The target is glutathione peroxidase from Rhodobacterales.

Target sequence: MTLSRRFILGSLCAAAAFTASAGGNSPLPRVSFVNADGGMHDSADWAGHPVLVINSASRCGFTPQYDAMQAVYDAYADRGLIVLAVPSDDFRQELSSIDEVKEFCELNFNLTLPMTDITHVKGPEAHPFYQWLAADHGFVPQWNFNKVLIGADGLVKGTWGSTTKPNSRQIIDLIEAELTT

Starting nanobody, numbered sequentially: QVQLQESGGGLVQAGGSLRLSCTTSGRILSRYDMSWFRQAPGEEREFVGAIISDDGSTYYADSVKGRFTISRDNAKNTFYLQMNSLKTEDTAVYYCAASLVFDPETGRIRVNYWGQGTQVTVSS

A model of the two together, with the target as the first chain:
């Protein structure tokens, strides 16, 4: 019994196992967003569900992507996909208040998908969700309408910039894969 | 609720023309790629053509290229198929379809919503 511990510690397996777990792909921590309608979007409710998170702005040239976001939500919400829009003024293209954002989204896009209060997505004041993405995954939104897919296991499955539509083939294929498992 | 309603089908002589319409509900034309399919009796449903929602690019099956034209009018929530130089082999039930994704390279399409269909009959 005591001799086997010496040989196990002298083996190379322990060092390899620790290096294999040292990657930056940590699971999503417990985070909470303020809901646009009051209350909270709590990541504890995301367990077992893939989550598509998109930072947004009302005055951005990519704002027509709200239609694609809503279409993805309509197609997959009943199958367990969570879609969350995160309005932000960090790129100086959002309206002054969440009430104005809600009105804009309703009048122009008839949106019903879940939405947070206006939130910081980059820099020292970034919401903990985006701080975690920056620290552990090297991802910081470079503009409005950046996308992050969190798998049902809480791991990042993909990130995309503004020019990739929420309903792009690559995003839909990953959503479908997450909903099948 | 998504609704797709085809109209404009009927009987036409070979070499003639016919225009199909698909009336859509809500913001369907802003949210989905639109396509036409057709099905002859005893055959599988086949792709006819599509229009991509964001840039209006159109794609056609080889059997209809140069004869059929797809267009849309977003203000009227209407999607069209103009069929010219009709042949007897164009006889089928024609379906309007809406998809989140259309793959023009493979022609593979995940149809999310189907219309009820409209009969087109081309007589010789």
């Amino acid at each position: 019994m005591t001799l086997s511990r010496r040989f196990i510690l002298g083996s190379l397996c322990a060092a390899a196992a620790f290096t294999a777990s040292a990657g930056g792909n940590s699971p999503l921590p417990r985070v909470s967003f303020v809901n646009a309608d009051g209350g909270m979007h709590d990541s504890a409710d995301w367990a077992g569900h893939p989550v598509l998170v998109i930072n947004s702005a009302s005055r951005c040239g990519f704002t027509p992507q709200y239609d694609a976001m809503q279409a993805v939500y309509d197609a997959y919400a009943d199958r367990g996909l969570i879609v969350l829009a995160v309005p932000s003024d960090d790129f100086r293209q959002e309206l002054s208040s969440i009430d104005e954002v809600k009105e804009f989204c309703e009048l122009n896009f008839n949106l019903t998908l879940p939405m947070t209060d206006i939130t910081h997505v980059k820099g020292p004041e970034a919401h903990p969700f985006y701080q975690w993405l920056a620290a552990d995954h090297g991802f910081v939104p470079q503009w409005n309408f950046n996308k992050v897919l969190i798998g049902a296991d809480g791991l990042v499955k993909g990130t995309w910039g503004s020019t990739t539509k929420p309903n792009s083939r690559q995003i839909i294929d990953l959503i479908e894969a997450e909903l099948t498992t | 609720q998504v609704q797709l309603q085809e109209s404009g089908g009927g009987l036409v002589q070979a070499g003639g023309s016919l225009r199909l319409s698909c009336t859509t509900s809500g913001r369907i034309l802003s949210r989905y790629d639109m396509s036409w399919f057709r099905q002859a009796p005893g055959e599988e449903r086949e792709f006819v053509g599509a229009i991509i929602s964001d840039d209006g690019s159109t794609y056609y099956a080889d059997s209809v290229k140069g004869r059929f034209t797809i267009s849309r009018d977003n203000a009227k929530n209407t999607f069209y198929l103009q069929m010219n130089s009709l042949k007897t082999e164009d006889t089928a039930v024609y379906y309007c379809a809406a998809s989140l994704v259309f793959d023009p390279e493979t022609g593979r399409i995940r149809v999310n919503y189907w219309g009820q269909g409209t009969q087109v009959t081309v007589s010789s």

All structures and binding outcomes here were predicted by computer rather than measured.

## Trial 1: Positions 27, 31 and 54

Our calculations indicated that the binder replacements R27→F, R31→H and D54→E strongly disfavored complex formation. Both arginines had formed salt bridges with target D67, and binder D54 had paired with target K165. The variant could not be placed reliably, but phenylalanine and a mostly neutral histidine would be poor partners for an aspartate.

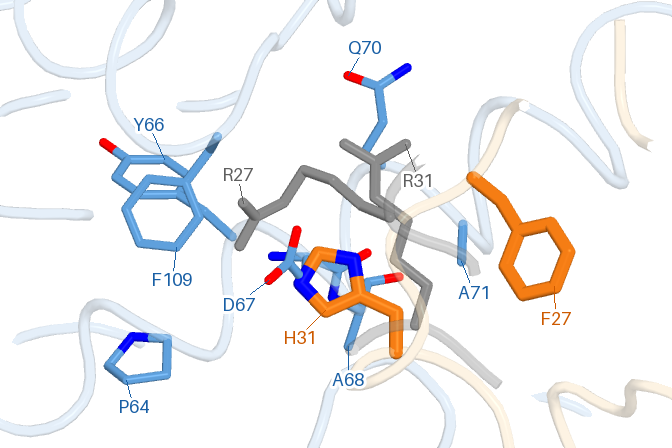
R31→H and R27→F on the earlier pose near target D67 and F109, with old side chains gray, new ones orange and target residues blue. The close-ups each come from a single predicted structure, whose polar contacts are dashed; the description keeps to bonds found in a majority of the models.

## Trial 2: Positions 27, 53 and 110

The R27→N, S53→E, R110→K variant lost much of its predicted affinity and had no dependable pose. Binder S53 had made no steady contact, and lysine kept the charge that R110 offered target E176. I suspect the asparagine, which could not reproduce R27's salt bridge to target D67.

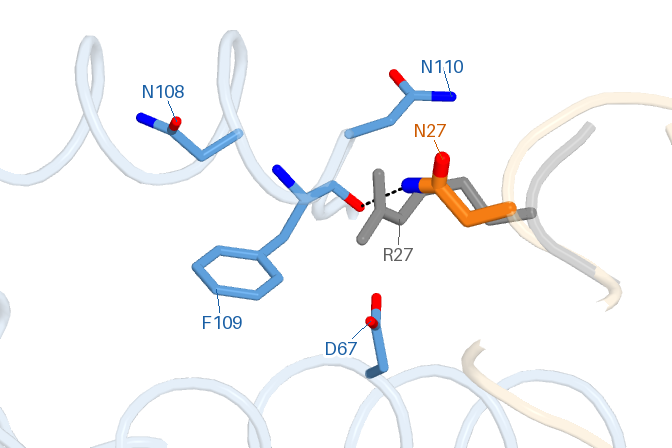
R27→N beside target D67, N108 and F109.

## Trial 3: Positions 30 and 110

As I read the prediction, S30→N with R110→Y was a loss for binding. Binder S30 had only grazed target D67, whereas R110 had paired with target E176. The new geometry was uncertain, but tyrosine's lack of positive charge is a plausible cause.

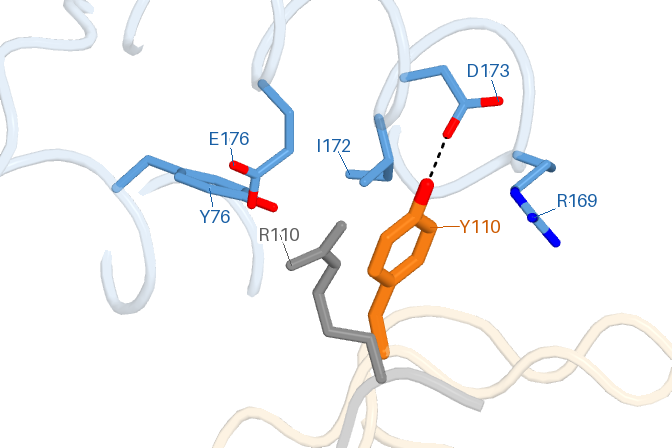
R110→Y near target R169, D173 and E176.

## Trial 4: Positions 52 and 54

With I52→S and D54→S, computed affinity was similar to the incumbent's, so the starting design stayed. Binder position 52 made no steady contact either way, while S54 merely brushed target K165. The former salt bridge to that lysine therefore looked dispensable.

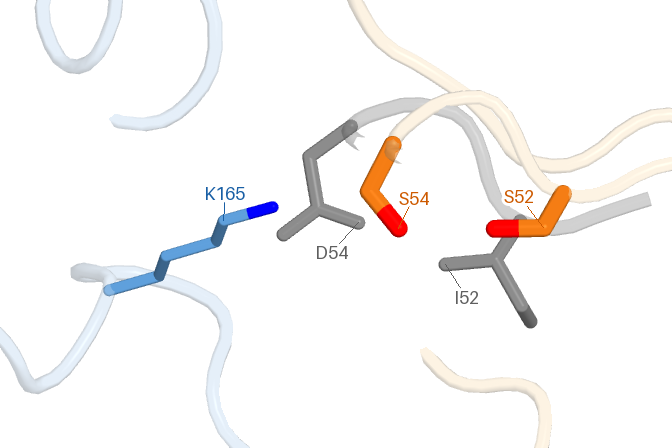
D54→S and I52→S with target K165.

## Trial 5: Positions 27, 31 and 101

R27→L, R31→W and V101→E rendered the binder far less potent in the prediction, with no credible pose. The replacements removed both cationic partners of target D67 and put a carboxylate where valine had rested against target R169 and I172. Either could have been costly.

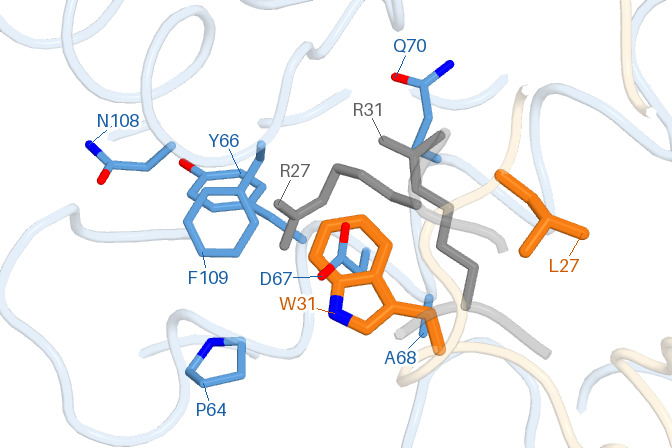
R31→W and R27→L on the earlier pose, near target D67, Q70 and F109.

## Trial 6: Positions 27 and 101

R27→D with V101→E was worth a look because it severely impaired modelled binding. No trustworthy pose emerged. In the old arrangement, binder D27 would face the like charge of target D67, and E101 would bring charge against the hydrophobic target I172, perhaps outweighing any attraction to nearby R169.

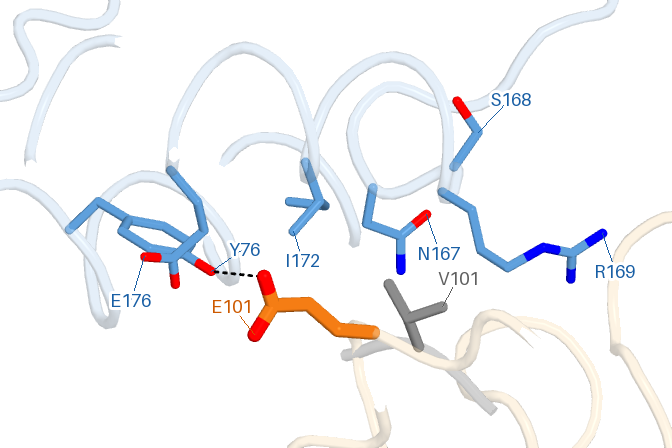
V101→E near target R169 and I172.

## Trial 7: Positions 31, 100 and 101

Our calculations indicated that R31→K, L100→F and V101→T heavily disfavored the complex, leaving its geometry unresolved. Binder R31 had lain along target D67, Q70 and A71 and hydrogen-bonded to the F109 backbone, a network that lysine might not sustain. Phenylalanine could also crowd target A71, and threonine made the valine's contact surface more polar.

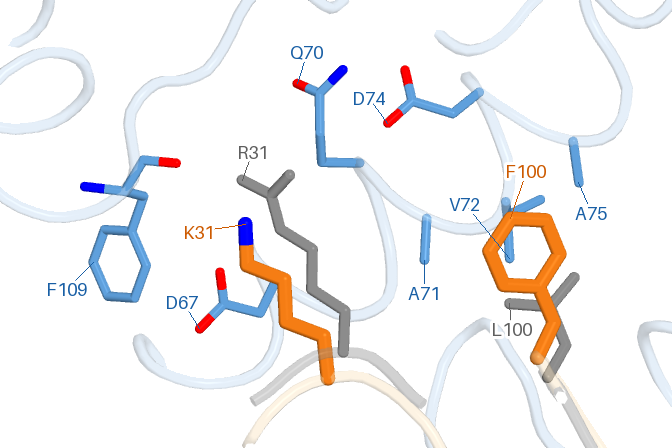
L100→F and R31→K on the earlier pose, near target D67, A71 and A75.

## Trial 8: Positions 27, 30 and 31

The R27→N, S30→F, R31→Y variant suffered a large drop in predicted affinity. Without a reliable pose, I can only infer that removing both salt bridges to target D67 mattered more than replacing the lightly engaged serine.

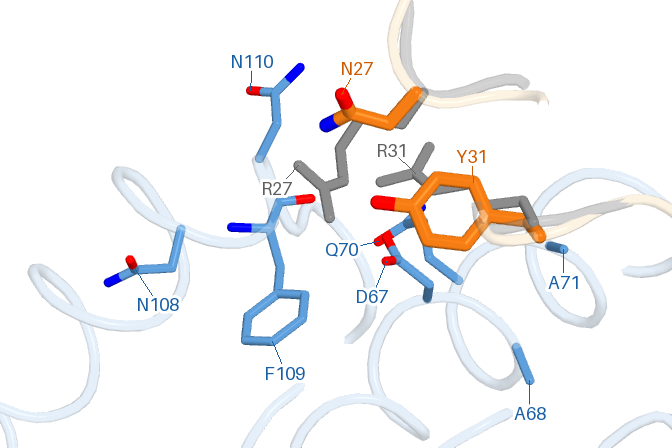
R31→Y and R27→N on the earlier pose, near target D67, N108 and F109.

## Trial 9: Positions 33, 54 and 110

To my eye, D33→S, D54→S and R110→F amounted to a major predicted loss, and the binder found no convincing placement. Its D33 had lacked steady target contacts, and D54→S had been tolerated in trial 4. That casts suspicion on losing R110's bridge to target E176, although D33 might have supported the binder's own loops.

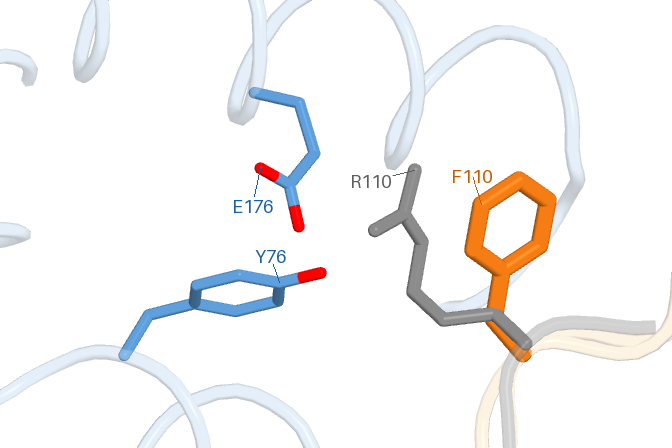
R110→F on the earlier pose, beside target Y76 and E176.

## Trial 10: Positions 31 and 54

For R31→N with D54→N, computed affinity was far below the incumbent's, and the pose was doubtful. Neutral amides replaced salt-bridge partners of target D67 and K165. Since the K165 bridge had seemed expendable, binder R31 was the likelier source of the loss.

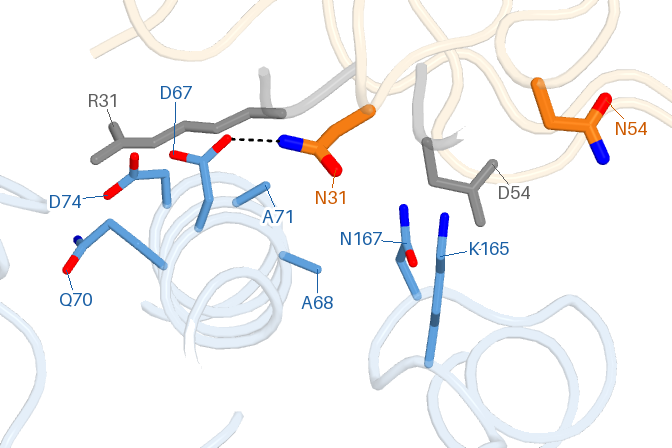
R31→N and D54→N with target D67, Q70 and K165.

## Trial 11: Positions 100 and 110

L100→F and R110→P made the binder much less potent by prediction, with no settled pose. Binder L100 had nestled against target A71 while its backbone hydrogen-bonded to target N167. A larger ring might not fit there, and proline both removed the charge facing target E176 and could have distorted CDR3.

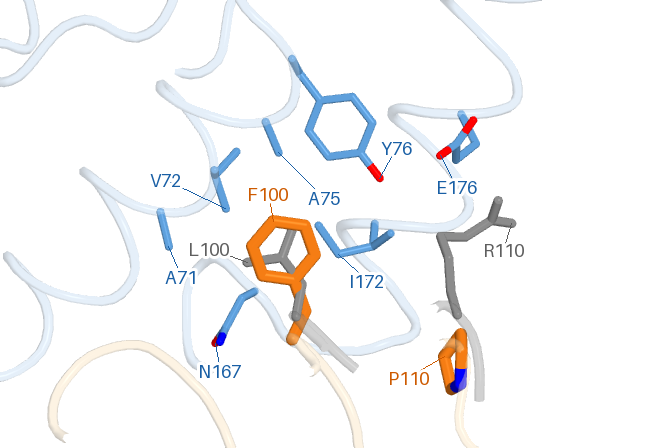
L100→F and R110→P near target A71, N167 and E176.

## Trial 12: Positions 29 and 108

L29→F with R108→D merited a look because it improved predicted binding, and this variant became the incumbent. Neither old residue had steadily touched the target, nor did F29, but D108 formed a salt bridge with target R169. Binder S30 also gained a hydrogen bond to target D67, while binder R110 came close to the like charge of R169. The new ion pair is an attractive explanation, though an indirect contribution from F29 cannot be excluded.

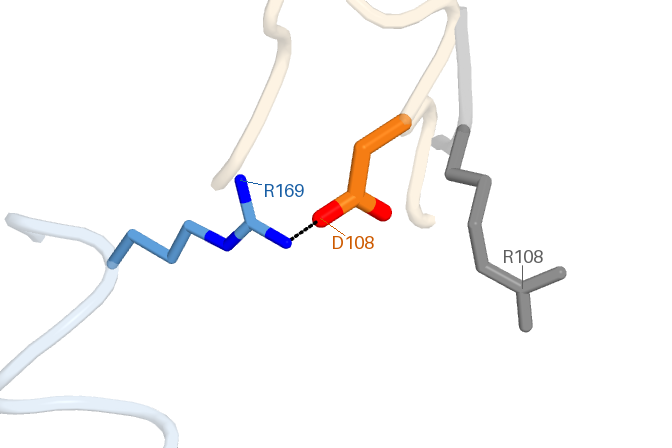
R108→D beside target R169.

## Trial 13: Positions 31, 53 and 108

By our calculations, R31→L, S53→W and D108→E strongly disfavored association, and the new contacts could not be assigned. In the incumbent, binder R31 bridged to both target D67 and D74, which leucine could not do. Added bulk at the previously uninvolved position 53, or a longer acid facing target R169, may have compounded this.

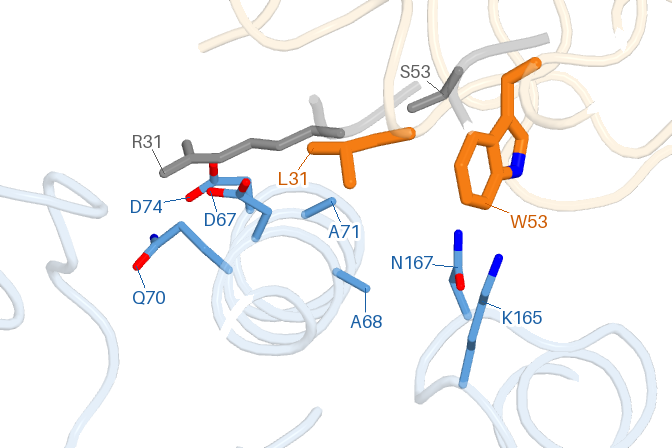
R31→L and S53→W near target D67, D74 and K165.

## Trial 14: Positions 28, 52 and 54

The I28→T, I52→S, D54→S variant gained predicted affinity and became the incumbent. The contacts do not explain why. Binder positions 28 and 52 had no steady target partner before or after, and both D54's bridge to target K165 and S30's hydrogen bond to target D67 disappeared. The two serines had been neutral in trial 4, but on a different background, so T28 cannot take sole credit.

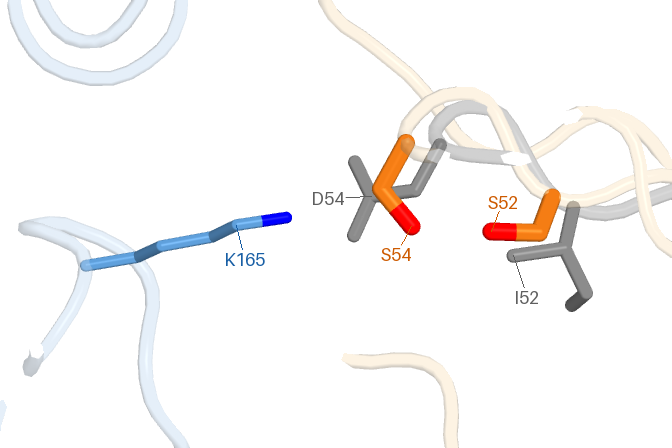
D54→S and I52→S shown with target K165.

## Trial 15: Positions 103, 108 and 110

The way I see it, D103→G, D108→N and R110→Q were a loss for modelled binding. Both aspartates had paired with target R169, and R110 by now paired with target D173. The variant adopted a different pose, with G103 disengaged and N108 and Q110 hydrogen-bonding to the target backbone around K157, T159 and G161. These contacts apparently did not compensate for the salt bridges.

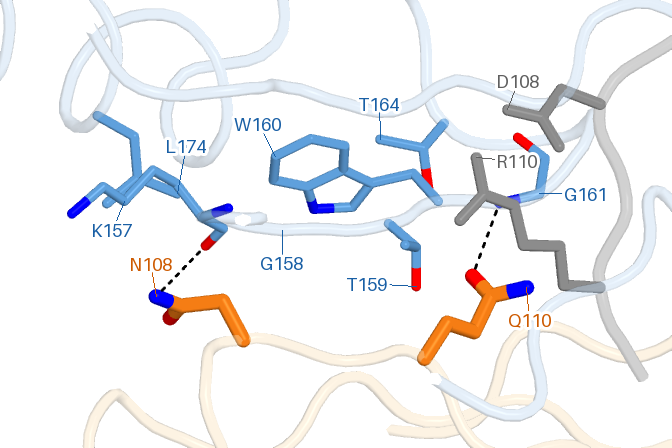
R110→Q and D108→N near target K157, T159 and W160, with the old binder laid onto the variant's pose.

## Trial 16: Positions 32 and 54

With Y32→W and S54→D, expected affinity was far lower than the incumbent's. Yet W32 still touched target A71, and D54 regained its bridge to target K165. Binder L100 even added packing against target V72 and Y76, and binder Y113 hydrogen-bonded to the backbone of target D74. These contacts leave the loss unexplained.

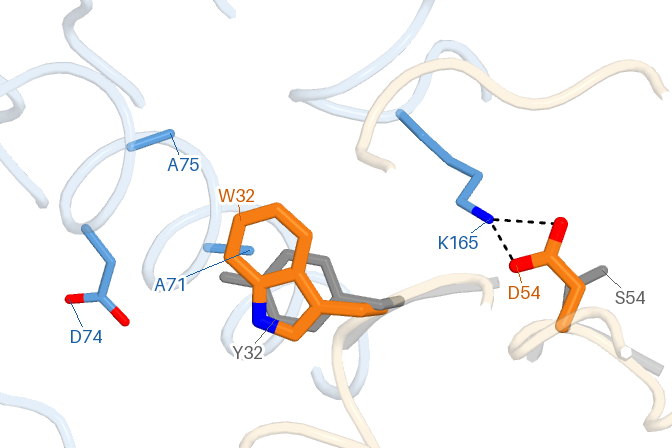
Y32→W and S54→D with target A71, D74 and K165.

## Trial 17: Positions 31 and 108

R31→K and D108→E rendered the binder far weaker in the calculations, with no secure pose. Both replacements preserved charge, so geometry probably mattered. Lysine lacks the flat, branched hydrogen-bonding group that arginine offered target D67, D74 and F109, and glutamate may have been too long for the pairing with target R169.

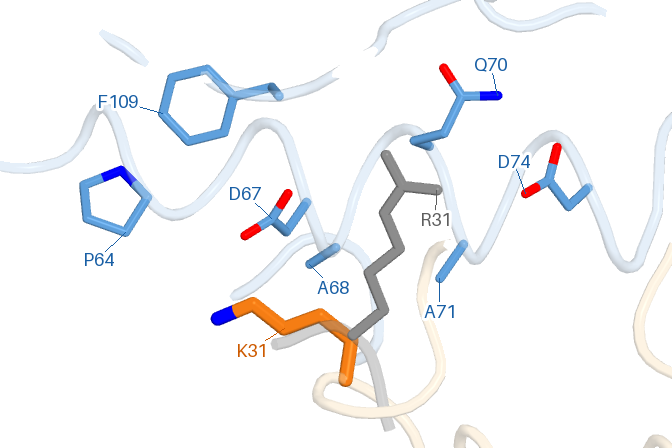
R31→K among target D67, D74 and F109.

## Trial 18: Positions 31 and 101

R31→I with V101→M deserved a look because it greatly impaired predicted binding. M101 kept the packing against target R169 and I172, but I31 only touched target D67 and A68, without salt bridges. The pose shifted, and binder R27 traded target D67, N108 and F109 for Q70, D74 and N110. I infer that R31 had helped hold CDR1 in register.

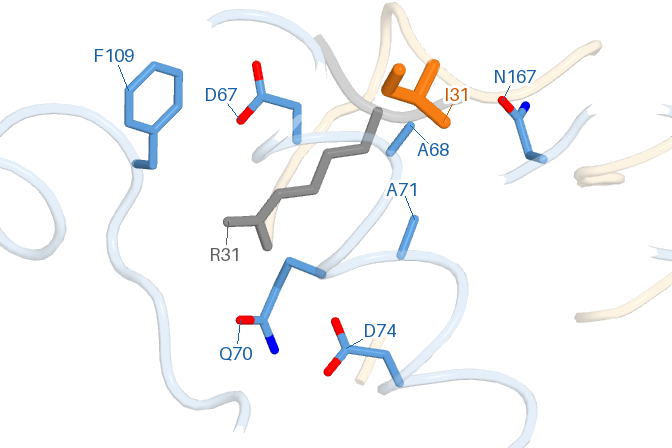
R31→I near target D67, A68 and D74.

## The final design

The best design came from trial 14 and carried I28→T, L29→F, I52→S, D54→S and R108→D. Its predicted binding was far better than the starting design's, with moderate confidence in the modelled interface.

Final sequence: QVQLQESGGGLVQAGGSLRLSCTTSGRTFSRYDMSWFRQAPGEEREFVGAISSSDGSTYYADSVKGRFTISRDNAKNTFYLQMNSLKTEDTAVYYCAASLVFDPETGDIRVNYWGQGTQVTVSS

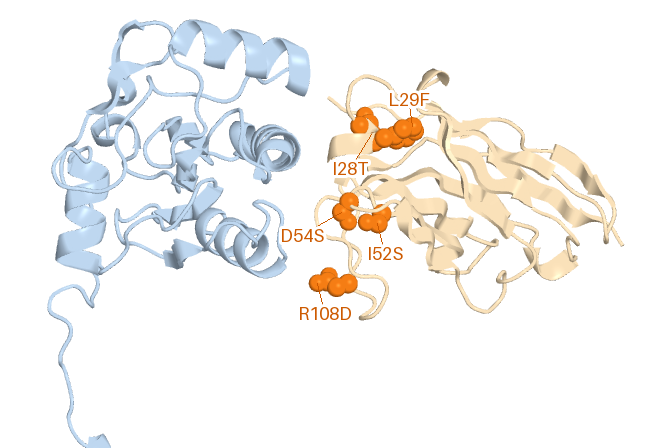
The final complex, with the target pale blue, the binder pale orange and side chains that differ from the start as orange spheres.

## What the target wants

In CDR1, the predictions favored arginine at binder positions 27 and 31, facing target D67 and, for R31, D74 as well, with hydrogen bonds to the target backbone at N108 and F109. In CDR3, they favored aspartates at 103 and 108 around target R169, and arginine at 110 near target D173 or E176. Between these charged patches, binder Y32 and L100 covered target A71, while the compact, nonpolar V101 met target R169 and I172. A salt bridge to target K165 appeared unnecessary.

The predictions argued against replacing the binder's three interface arginines, even with lysine, against neutralizing the CDR3 charges, and against larger aromatics at 32 or 100 and polar residues at 101. Each of these replacements was tried alongside others, so its individual cost remains an inference.